Substitutions in a nanobody directed at an acetylating enzyme

The surface in question spans helices, strands and connecting loops, and mixes aromatic, polar and charged side chains. It belongs to a ribosomal protein acetylating enzyme from Fructilactobacillus florum, and the binder is a nanobody. All structures and changes in binding here come from computation, not experiment.

Target sequence: MSPIKIDHELSLRLPDVASDAPALFAQLAASRTTIAKWLPWADQITSPEQEATFLRMSKQDRGLLLVITADQRPVGMVSFNRFMNEQREAEVGYWLGNQVTGRGIMHRSLQALCEYGFANYPLEKIWVKVAVDNVASNAVVRGAGFQLKTVKPQALELHGRFHDENWWLLQATDFKPKRVSEKG

Starting nanobody: QVQLQESGGGTVQPGGSLKLSCSAAPELDISHRTIGWFRQAPGQEREFVAGIRGNGGSTYYADSVKGRFTISRDNAMNAVYLQMNSVKAEDTAVYYCAASRRAYEGFSERYFLYWGQGTQVTVSS

The two are predicted to dock like this:
């Protein structure tokens, strides 16, 4: 897979374990409290070697895992966590380092991933599932053109408690191909 | 291409025992992954039953099965087991094995990337 060039500063690409694990770990460690609040796995990655292990394991996964680079520096990840091929659907996950939030990076990265997904996989629907209380993530998803489809009670377990979850939908029929670099 | 396969389902009398197995394909190493057992009875949503974290991690059980069911892992066999003792009619369900993306995750369905096809357990009174 060739890198997805979003604009002059921003791209999505496959991970390079050796170079990306230390950089992604640094982003994660600097942002751990914020990320772990909504993504509990962040508490379990305590070294660059553990991030490298995750990146190597991702080659076994049926999803697609991409590094977000800003000015050629890894700053986060965006992914299709799984494909439901018989239903022609996929589910998205993502995280971004705190130091680069507020620049529209996740919004543009999510749009680019969805454009790539509709163009390269037999998808009719793309889902993002977000805890109702995660205000920032819900705003990113809504801004990327997803429509709130339903609220699923107690669908997400975080730190020993179940939370209501917004299920956001982007349909292929609502999506028109266009130049990715023109949008954020 | 099946990466997780459940086996050991069948009919069992109330108070009896049954052992479920979950075998992973060689290309899916589950030793670092959290493994969960989930079940779905007719007309019900799928619910968590038991889980075991990767790398010799702790086990966790739903209140409805605690003390009766035991989850265990055999990394040499790339497999996980659910020992079901003192079964009750409400344990009748299709049982699913699932593996997480990361080594240490919660037990919500969304954290599980790989799912087996399920095995039926019927507790007949």
């Amino acid at each position: 897979m060739s890198p997805i060039k979003i604009d002059h500063e921003l791209s999505l690409r496959l991970p390079d374990v050796a170079s990306d694990a230390p950089a992604l770990f640094a982003q994660l460690a600097a942002s751990r409290t914020t990320i772990a609040k909504w993504l509990p796995w962040a508490d379990q990655i305590t070294s660059p070697e553990q991030e490298a292990t995750f990146l190597r394991m991702s080659k076994q996964d049926r999803g697609l895992l991409l590094v977000i680079t800003a000015d050629q520096r890894p700053v986060g990840m965006v992914s299709f966590n799984r494909f439901m091929n018989e239903q022609r659907e996929a589910e998205v996950g993502y995280w971004l380092g705190n130091q680069v939030t507020g620049r529209g990076i996740m919004h543009r990265s999510l749009q680019a991933l969805c454009e790539y997904g509709f163009a390269n996989y037999p998808l009719e629907k793309i889902w993002v599932k977000v805890a109702v209380d995660n205000v920032a993530s819900n705003a990113v998803v809504r801004g990327a053109g997803f429509q709130l489809k339903t609220v699923k009670p107690q669908a997400l377990e975080l730190h020993g408690r179940f939370h209501d979850e917004n299920w956001w939908l982007l349909q292929a029929t609502d999506f028109k191909p266009k130049r990715v670099s023109e949008k954020g | 291409q099946v990466q997780l396969q459940e086996s050991g389902g069948g009919t069992v009398q109330p108070g009896g025992s049954l052992k479920l197995s979950c075998s992973a394909a060689p290309e899916l190493d589950i030793s670092h992954r959290t493994i969960g057992w989930f079940r779905q009875a007719p007309g019900q949503e799928r619910e968590f039953v038991a889980g075991i974290r990767g790398n010799g991690g702790s086990t966790y059980y739903a209140d409805s099965v605690k003390g009766r069911f035991t989850i265990s892992r055999d990394n040499a066999m790339n497999a996980v087991y659910l020992q079901m003792n003192s079964v009750k009619a409400e344990d009748t369900a299709v049982y699913y094995c699932a593996a997480s993306r990361r080594a240490y995750e919660g037990f919500s369905e969304r954290y599980f990337l790989y799912w087996g096809q399920g095995t039926q357990v019927t507790v007949s009174s």

Numbering is sequential along each chain, with no antibody scheme. Each mutant is built from and compared with the template, the best design so far. Substitutions are always in the nanobody, mostly in its three binding loops, CDR1 to CDR3.

We begin with p.Gly57Leu+p.Tyr104Ala, in CDR2 and CDR3. The starting design has no reliable placement on the enzyme, so neither old residue has known partners. The mutant is predicted to bind more tightly and becomes the template. Ala104 rests against target Trp41 and Gln44, while Leu57 has no lasting contact. A small side chain may let CDR3 settle closer, though neither substitution can be credited alone.

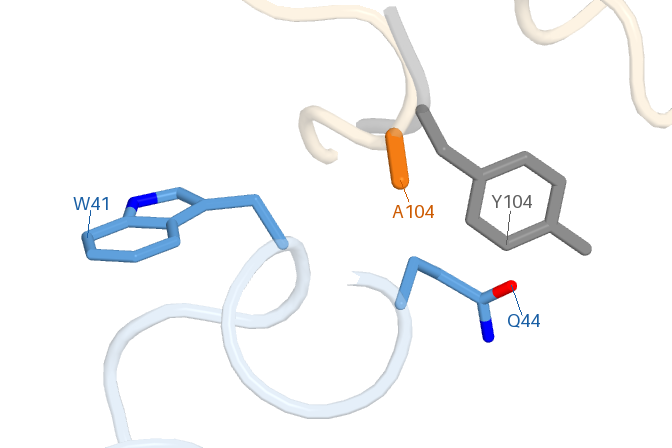
The site of p.Tyr104Ala with target Trp41 and Gln44; in close-ups the old side chain is gray, the new one orange and target residues blue. Each close-up shows one of several predicted models, with close polar atoms joined by dashes; the description keeps to bonds found in a majority of the models.

Next, p.Asn55Gly alters a CDR2 residue with no consistent target partner. Predicted binding is much weaker, and the complex cannot be placed with confidence. Contacts do not explain this; glycine may make the loop too flexible.

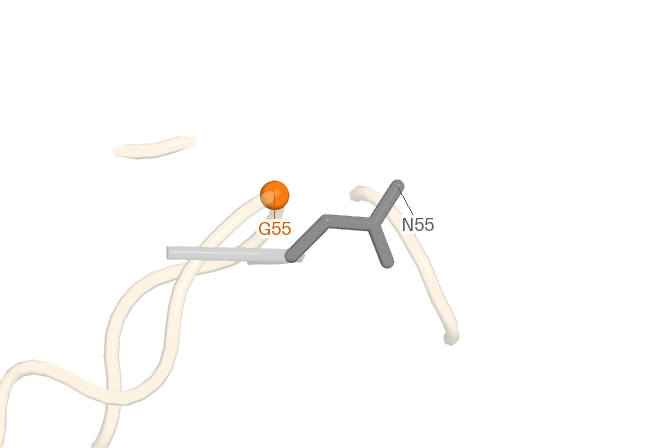
The site of p.Asn55Gly, overlaid on the template's pose, with no target residue near enough to draw.

In CDR3, p.Arg101Met replaces an arginine that lies against target Phe54 and Asn81 and hydrogen-bonds to the latter. This is expected to hurt greatly, and no dependable pose remains. Methionine is long but nonpolar, so the lost hydrogen bond may matter in this template.

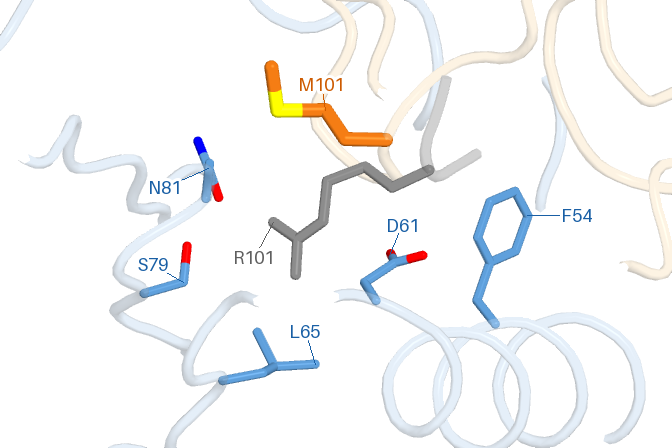
Position 101 in p.Arg101Met, with target Phe54, Asp61, Leu65, Ser79 and Asn81.

Consider p.Leu28Glu+p.Ser108Glu. Leu28 in CDR1 has no persistent contact, while Ser108 in CDR3 hydrogen-bonds to the backbone of target Ala155 and Glu157. The mutant is predicted to bind more weakly, its placement uncertain. Glutamate cannot donate serine's hydrogen bond and might be repelled by Glu157, but the two substitutions are not separated here.

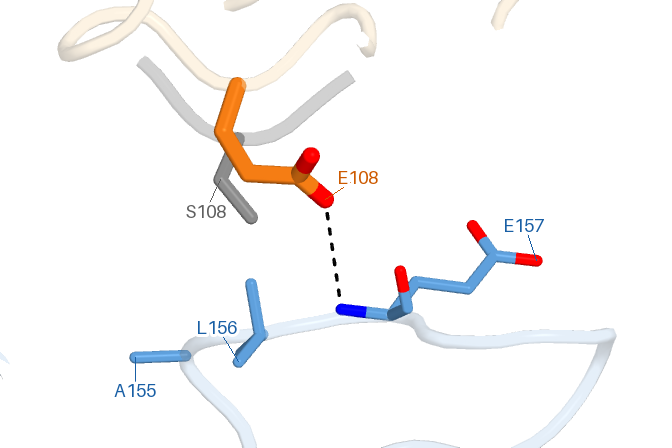
The p.Ser108Glu substitution beside target Ala155, Leu156 and Glu157.

In p.Tyr60Gly+p.Gly106Tyr, CDR2 gives up a ring that leans on target Gly160, and CDR3 gains one where glycine grazes target Glu157. The pair is predicted to diminish binding and yields no trustworthy pose. Either lost packing at 60 or crowding at 106 could be responsible.

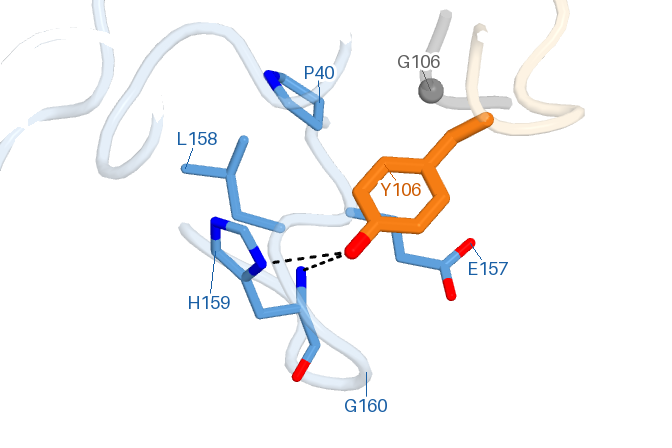
The p.Gly106Tyr substitution with target Pro40 and Glu157 through Gly160.

Now take p.His32Leu+p.Arg101Met. His32 in CDR1 sits against target Thr53 and Met57, and Arg101 meets Phe54 and Asn81 as before. Predicted binding is much stronger, and this mutant becomes the template. Leu32 contacts target Gln50, Thr53 and Met57, and Met101 stays against Asn81. The pose shifts: nanobody Arg53 reaches target Pro40, Asn55 reaches Gln44, and the Glu27 backbone hydrogen-bonds to Gln60. Meanwhile nanobody Arg102 loses its salt bridge to target Glu51, and both it and Ala104 ease away from Trp41.

Since p.Arg101Met alone was expected to hurt, Leu32 makes the difference between those two mutants, probably because a nonpolar side chain suits the helical face around target Met57. Whether Met101 adds anything alongside it remains open.

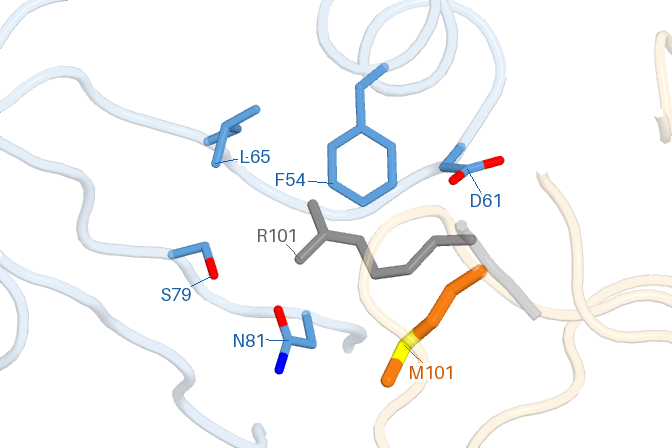
The p.Arg101Met substitution among target Phe54, Asp61, Leu65, Ser79 and Asn81.

The mutant p.Arg53Lys+p.Met101Arg changes a CDR2 arginine that touches target Pro40 and forms a salt bridge with Glu157, along with the methionine beside Asn81. It is predicted to bind far more weakly, with no settled pose. Lysine keeps the charge but lacks arginine's flat, branched tip, which may be needed. Arginine at 101 might also fit the shifted pose poorly.

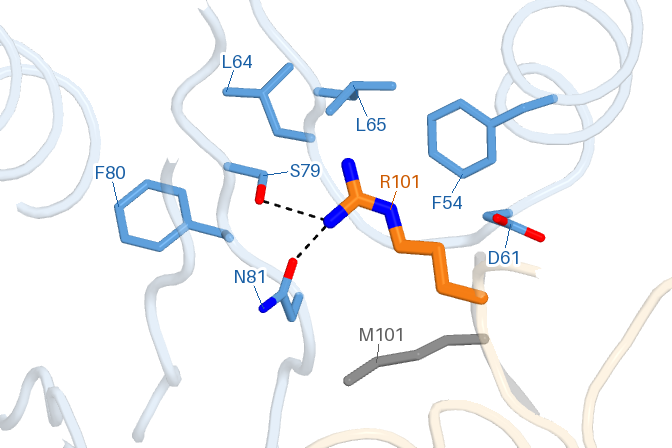
The p.Met101Arg substitution with nearby target residues, including Phe54, Asp61 and Asn81.

With p.Arg110Glu we reverse a charge in CDR3. Arg110 forms salt bridges with target Glu91 and Glu165, lies against the like-charged Lys129, and hydrogen-bonds through its backbone to Arg82. The reversal is predicted to diminish binding sharply, leaving the pose unresolved. It likely turns attraction to the two glutamates into repulsion.

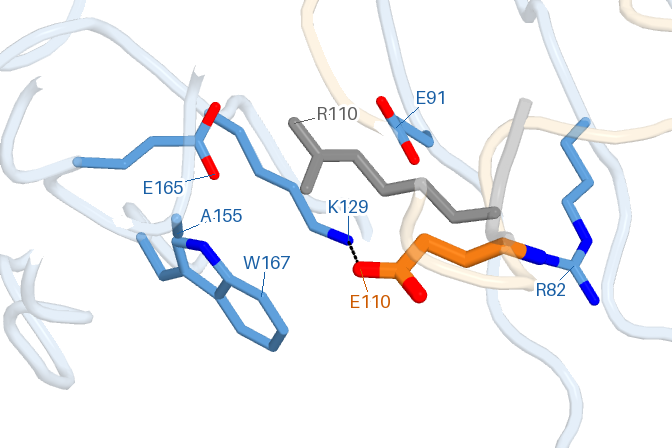
The p.Arg110Glu substitution with target residues including Arg82, Glu91, Lys129 and Glu165.

Next door, p.Tyr111Gln replaces a ring that only brushes target Arg82, Glu91, Leu156 and Glu165. Predicted binding is much weaker, and no reliable complex emerges. Such light contacts hardly account for the loss, so tyrosine may help shape CDR3.

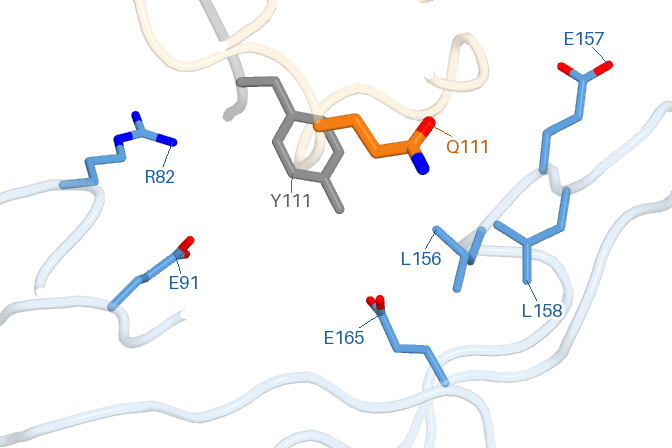
The p.Tyr111Gln substitution near target Arg82, Glu91, Leu156 and Glu165.

Turn to p.Arg33Val+p.Ala103Met. Arg33 in CDR1 lies along target Met57, hydrogen-bonds to Gln60 and pairs with the charge of Asp61; Ala103 in CDR3 nestles against target Trp41 and Phe54. The combination is expected to hurt badly, and its placement is uncertain. Valine cannot make either polar interaction, and methionine may be too large for the alanine's space.

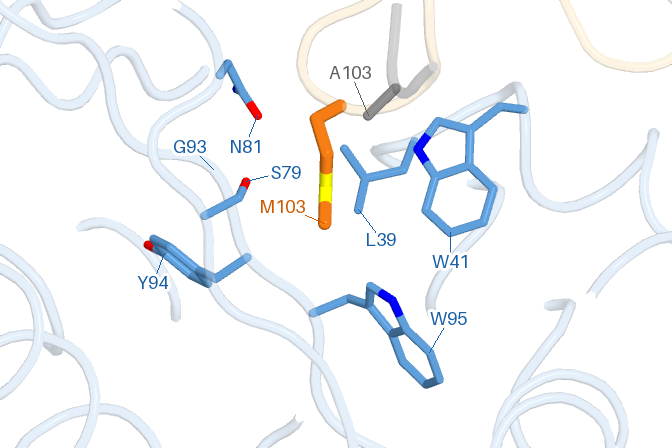
The p.Ala103Met substitution with target residues including Leu39, Trp41, Asn81 and Trp95.

In p.Glu27Tyr+p.Arg53Asn, the CDR1 glutamate meets target Gln60 through its backbone, and Arg53 engages Pro40 and Glu157. The mutant is predicted to bind much more weakly and has no dependable pose. Short, neutral asparagine cannot keep the salt bridge, a plausible cause, although Tyr27 may contribute.

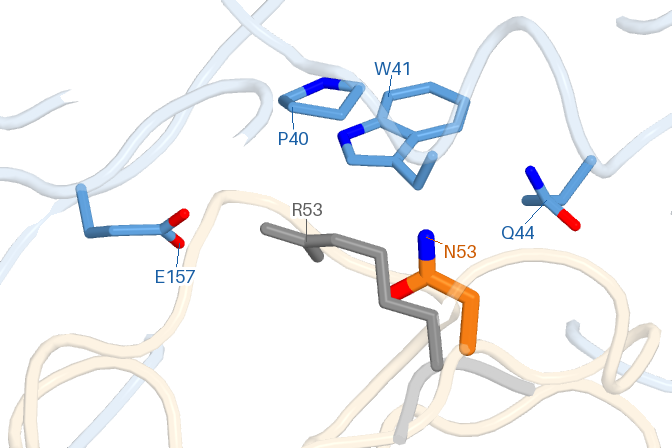
The p.Arg53Asn substitution with target Pro40, Trp41, Gln44 and Glu157.

Two leucines change in p.Leu28Phe+p.Leu113Asp: the first skims target Gln60, and the second, in CDR3, rests on Asp61. Predicted binding is far weaker. Phe28 still only skims Gln60, while Asp113 forms a salt bridge with target Arg82. Nanobody Met101 and Tyr114 gain contact with Asp61, but Arg33 loses its hydrogen bond to Gln60, Arg53 leaves Pro40, and Arg102 leaves Met57. An acid near Asp61 may disturb the fit, and a new salt bridge need not repay losses elsewhere.

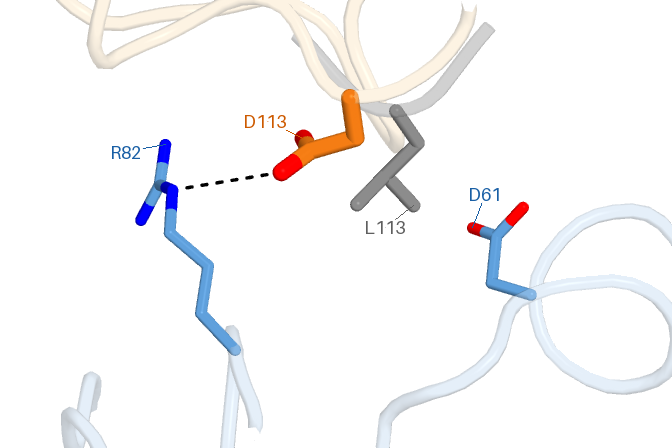
The p.Leu113Asp substitution with target Asp61 and Arg82.

The mutant p.Gly106Glu+p.Tyr111Trp enlarges two CDR3 residues with faint contacts, the glycine to target Glu157 and the tyrosine around Arg82 and Glu165. This is expected to hurt. Glu106 just reaches target Ala155, and Trp111 has no lasting partner. Contacts also vanish between nanobody Arg53 and target Pro40, Tyr60 and Phe162, and Met101 and Asn81, suggesting that added bulk or charge displaces the loops.

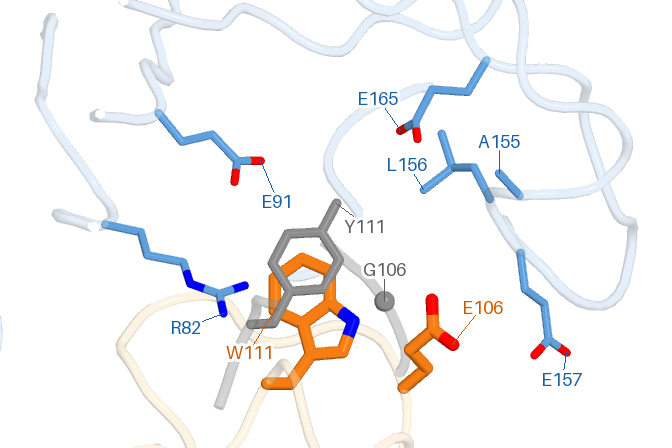
The p.Gly106Glu and p.Tyr111Trp substitutions with target residues including Arg82, Ala155, Glu157 and Glu165.

With p.Phe112Trp, a CDR3 ring in marginal contact with target Arg82 grows larger. The change is predicted to diminish binding greatly, and the pose becomes unreliable. Target contacts offer little explanation; tryptophan may fit poorly within the nanobody itself.

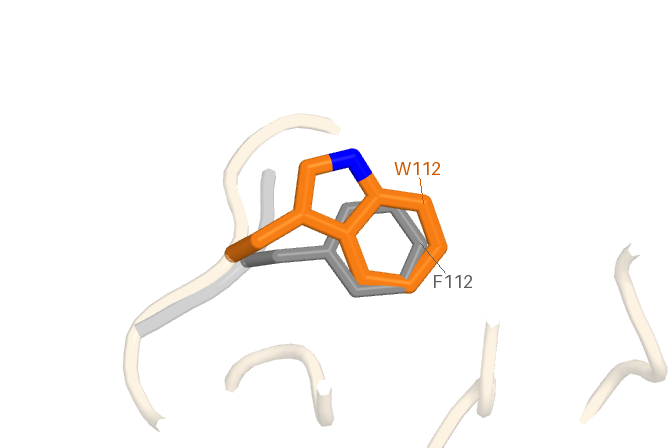
The site of p.Phe112Trp, overlaid on the template's pose, with no target residue near enough to draw.

Now p.Asn55Asp+p.Ala104Tyr charges the asparagine lying against target Gln44 and returns tyrosine to a position that grazes Trp41. Predicted binding is much weaker, with no convincing placement. This agrees with a preference for a small residue at 104, but both mutants that test it carry a second substitution.

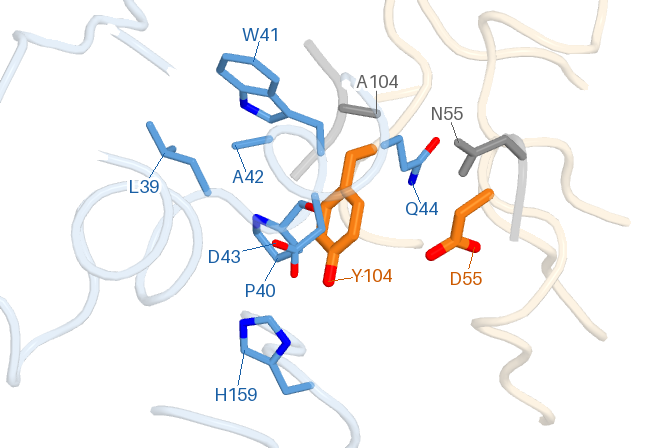
The p.Asn55Asp and p.Ala104Tyr substitutions, overlaid on the template's pose, with target Leu39 through Gln44 and His159.

In p.Arg33Lys, the residue facing target Met57, Gln60 and Asp61 keeps its positive charge. The mutant is predicted to bind far more weakly, and its pose is unsettled. Charge alone seems insufficient: arginine's branched tip can probably serve Gln60 and Asp61 together in a way lysine cannot.

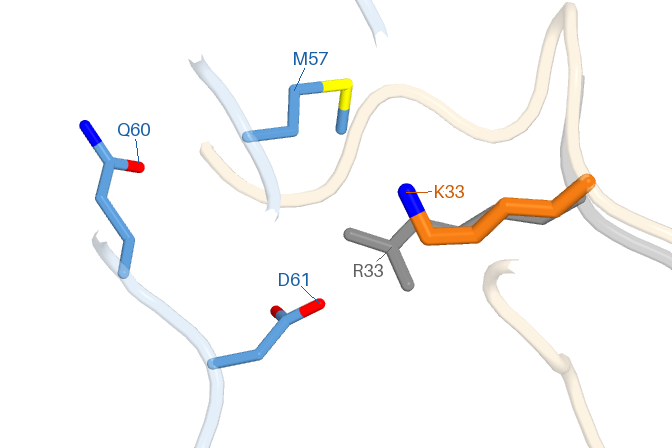
The p.Arg33Lys substitution with target Met57, Gln60 and Asp61.

Take p.Arg53His+p.Met101Val, which shortens the partner of target Pro40 and Glu157 and the partner of Asn81. It is expected to hurt severely. His53 hydrogen-bonds to Glu157 but has neither the salt bridge nor the Pro40 contact. Val101 touches target Asp61 in place of Asn81, and nanobody Tyr114 also meets Asp61. Lysine, asparagine and histidine at 53 all accompany large predicted losses, which suggests a need for arginine, though none is tested alone.

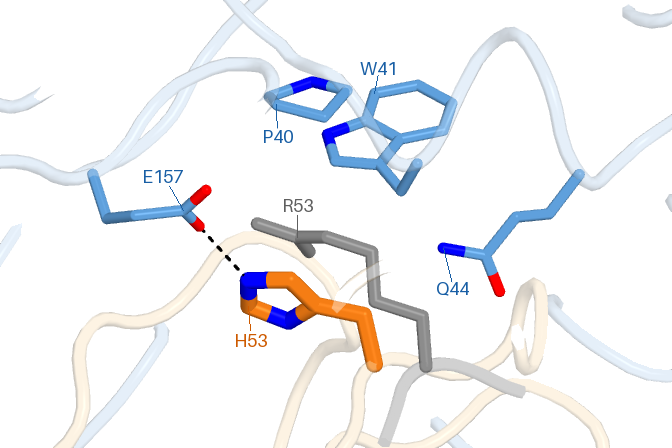
The p.Arg53His substitution with target Pro40, Trp41, Gln44 and Glu157.

The substitution p.Leu28Glu acts on the CDR1 leucine that skims target Gln60. It is predicted to boost binding and is carried forward. Glu28 touches Gln60 just as lightly. Elsewhere, nanobody Arg102 gains a hydrogen bond to the backbone of target Phe54, Tyr114 meets Asp61, and Glu105 approaches the like-charged Glu165. The links from nanobody Glu27 to target Gln60, Ala103 to Trp41, and Arg110 to Glu91 are lost. The benefit seems indirect, perhaps from a polar residue suiting an exposed site. The earlier predicted loss with Glu28 may therefore reflect Glu108 or the different template.

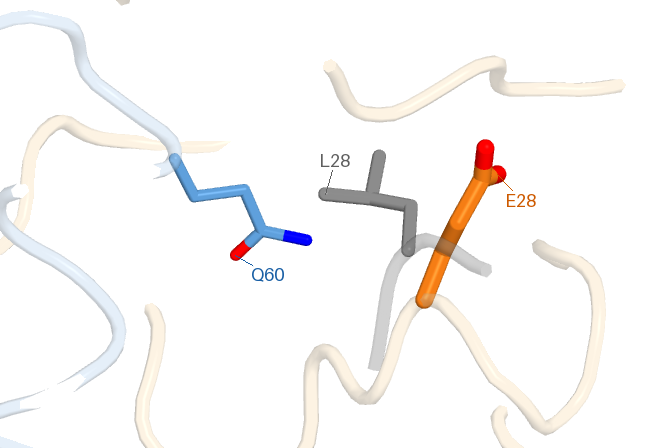
The p.Leu28Glu substitution beside target Gln60.

That mutant is the best overall, with a confidently modelled interface and predicted binding far stronger than at the start. It carries p.Leu28Glu+p.His32Leu+p.Gly57Leu+p.Arg101Met+p.Tyr104Ala.

Final nanobody: QVQLQESGGGTVQPGGSLKLSCSAAPEEDISLRTIGWFRQAPGQEREFVAGIRGNGLSTYYADSVKGRFTISRDNAMNAVYLQMNSVKAEDTAVYYCAASMRAAEGFSERYFLYWGQGTQVTVSS

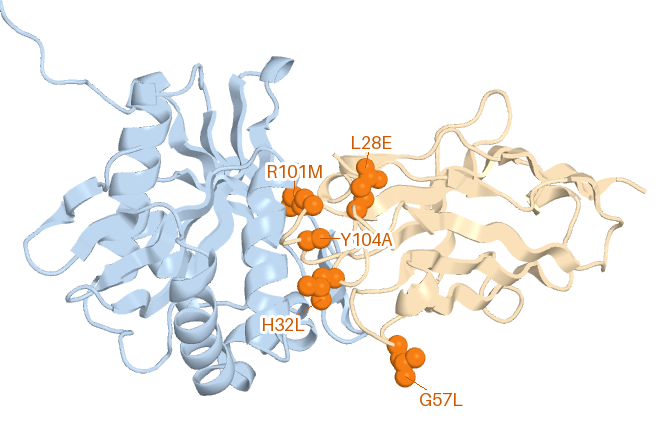
The final complex, target pale blue and nanobody pale orange, with side chains that differ from the start as orange spheres.

What does this target want? Along its helices, the predictions favor nonpolar leucine at nanobody position 32, against target Gln50, Thr53 and Met57, and arginine at 33 for Gln60 and Asp61. Nanobody Arg102, Leu113 and Tyr114 also gather around Asp61, and Met101 lies against target Asn81 and Arg82, though it is favored only in the company of Leu32. For the acidic strand residues, the predictions favor arginine at 110 opposite target Glu165 and, less certainly, at 53 opposite Glu157.

Beyond these anchors, they favor glutamate at 28, asparagine at 55, tyrosine at 111 and phenylalanine at 112, and paired substitutions hint at small residues at 103, 104 and 106. They argue against lysine as a stand-in for arginine, new acids facing the target's acidic residues, and extra bulk in CDR3, even where the existing contact looks slight.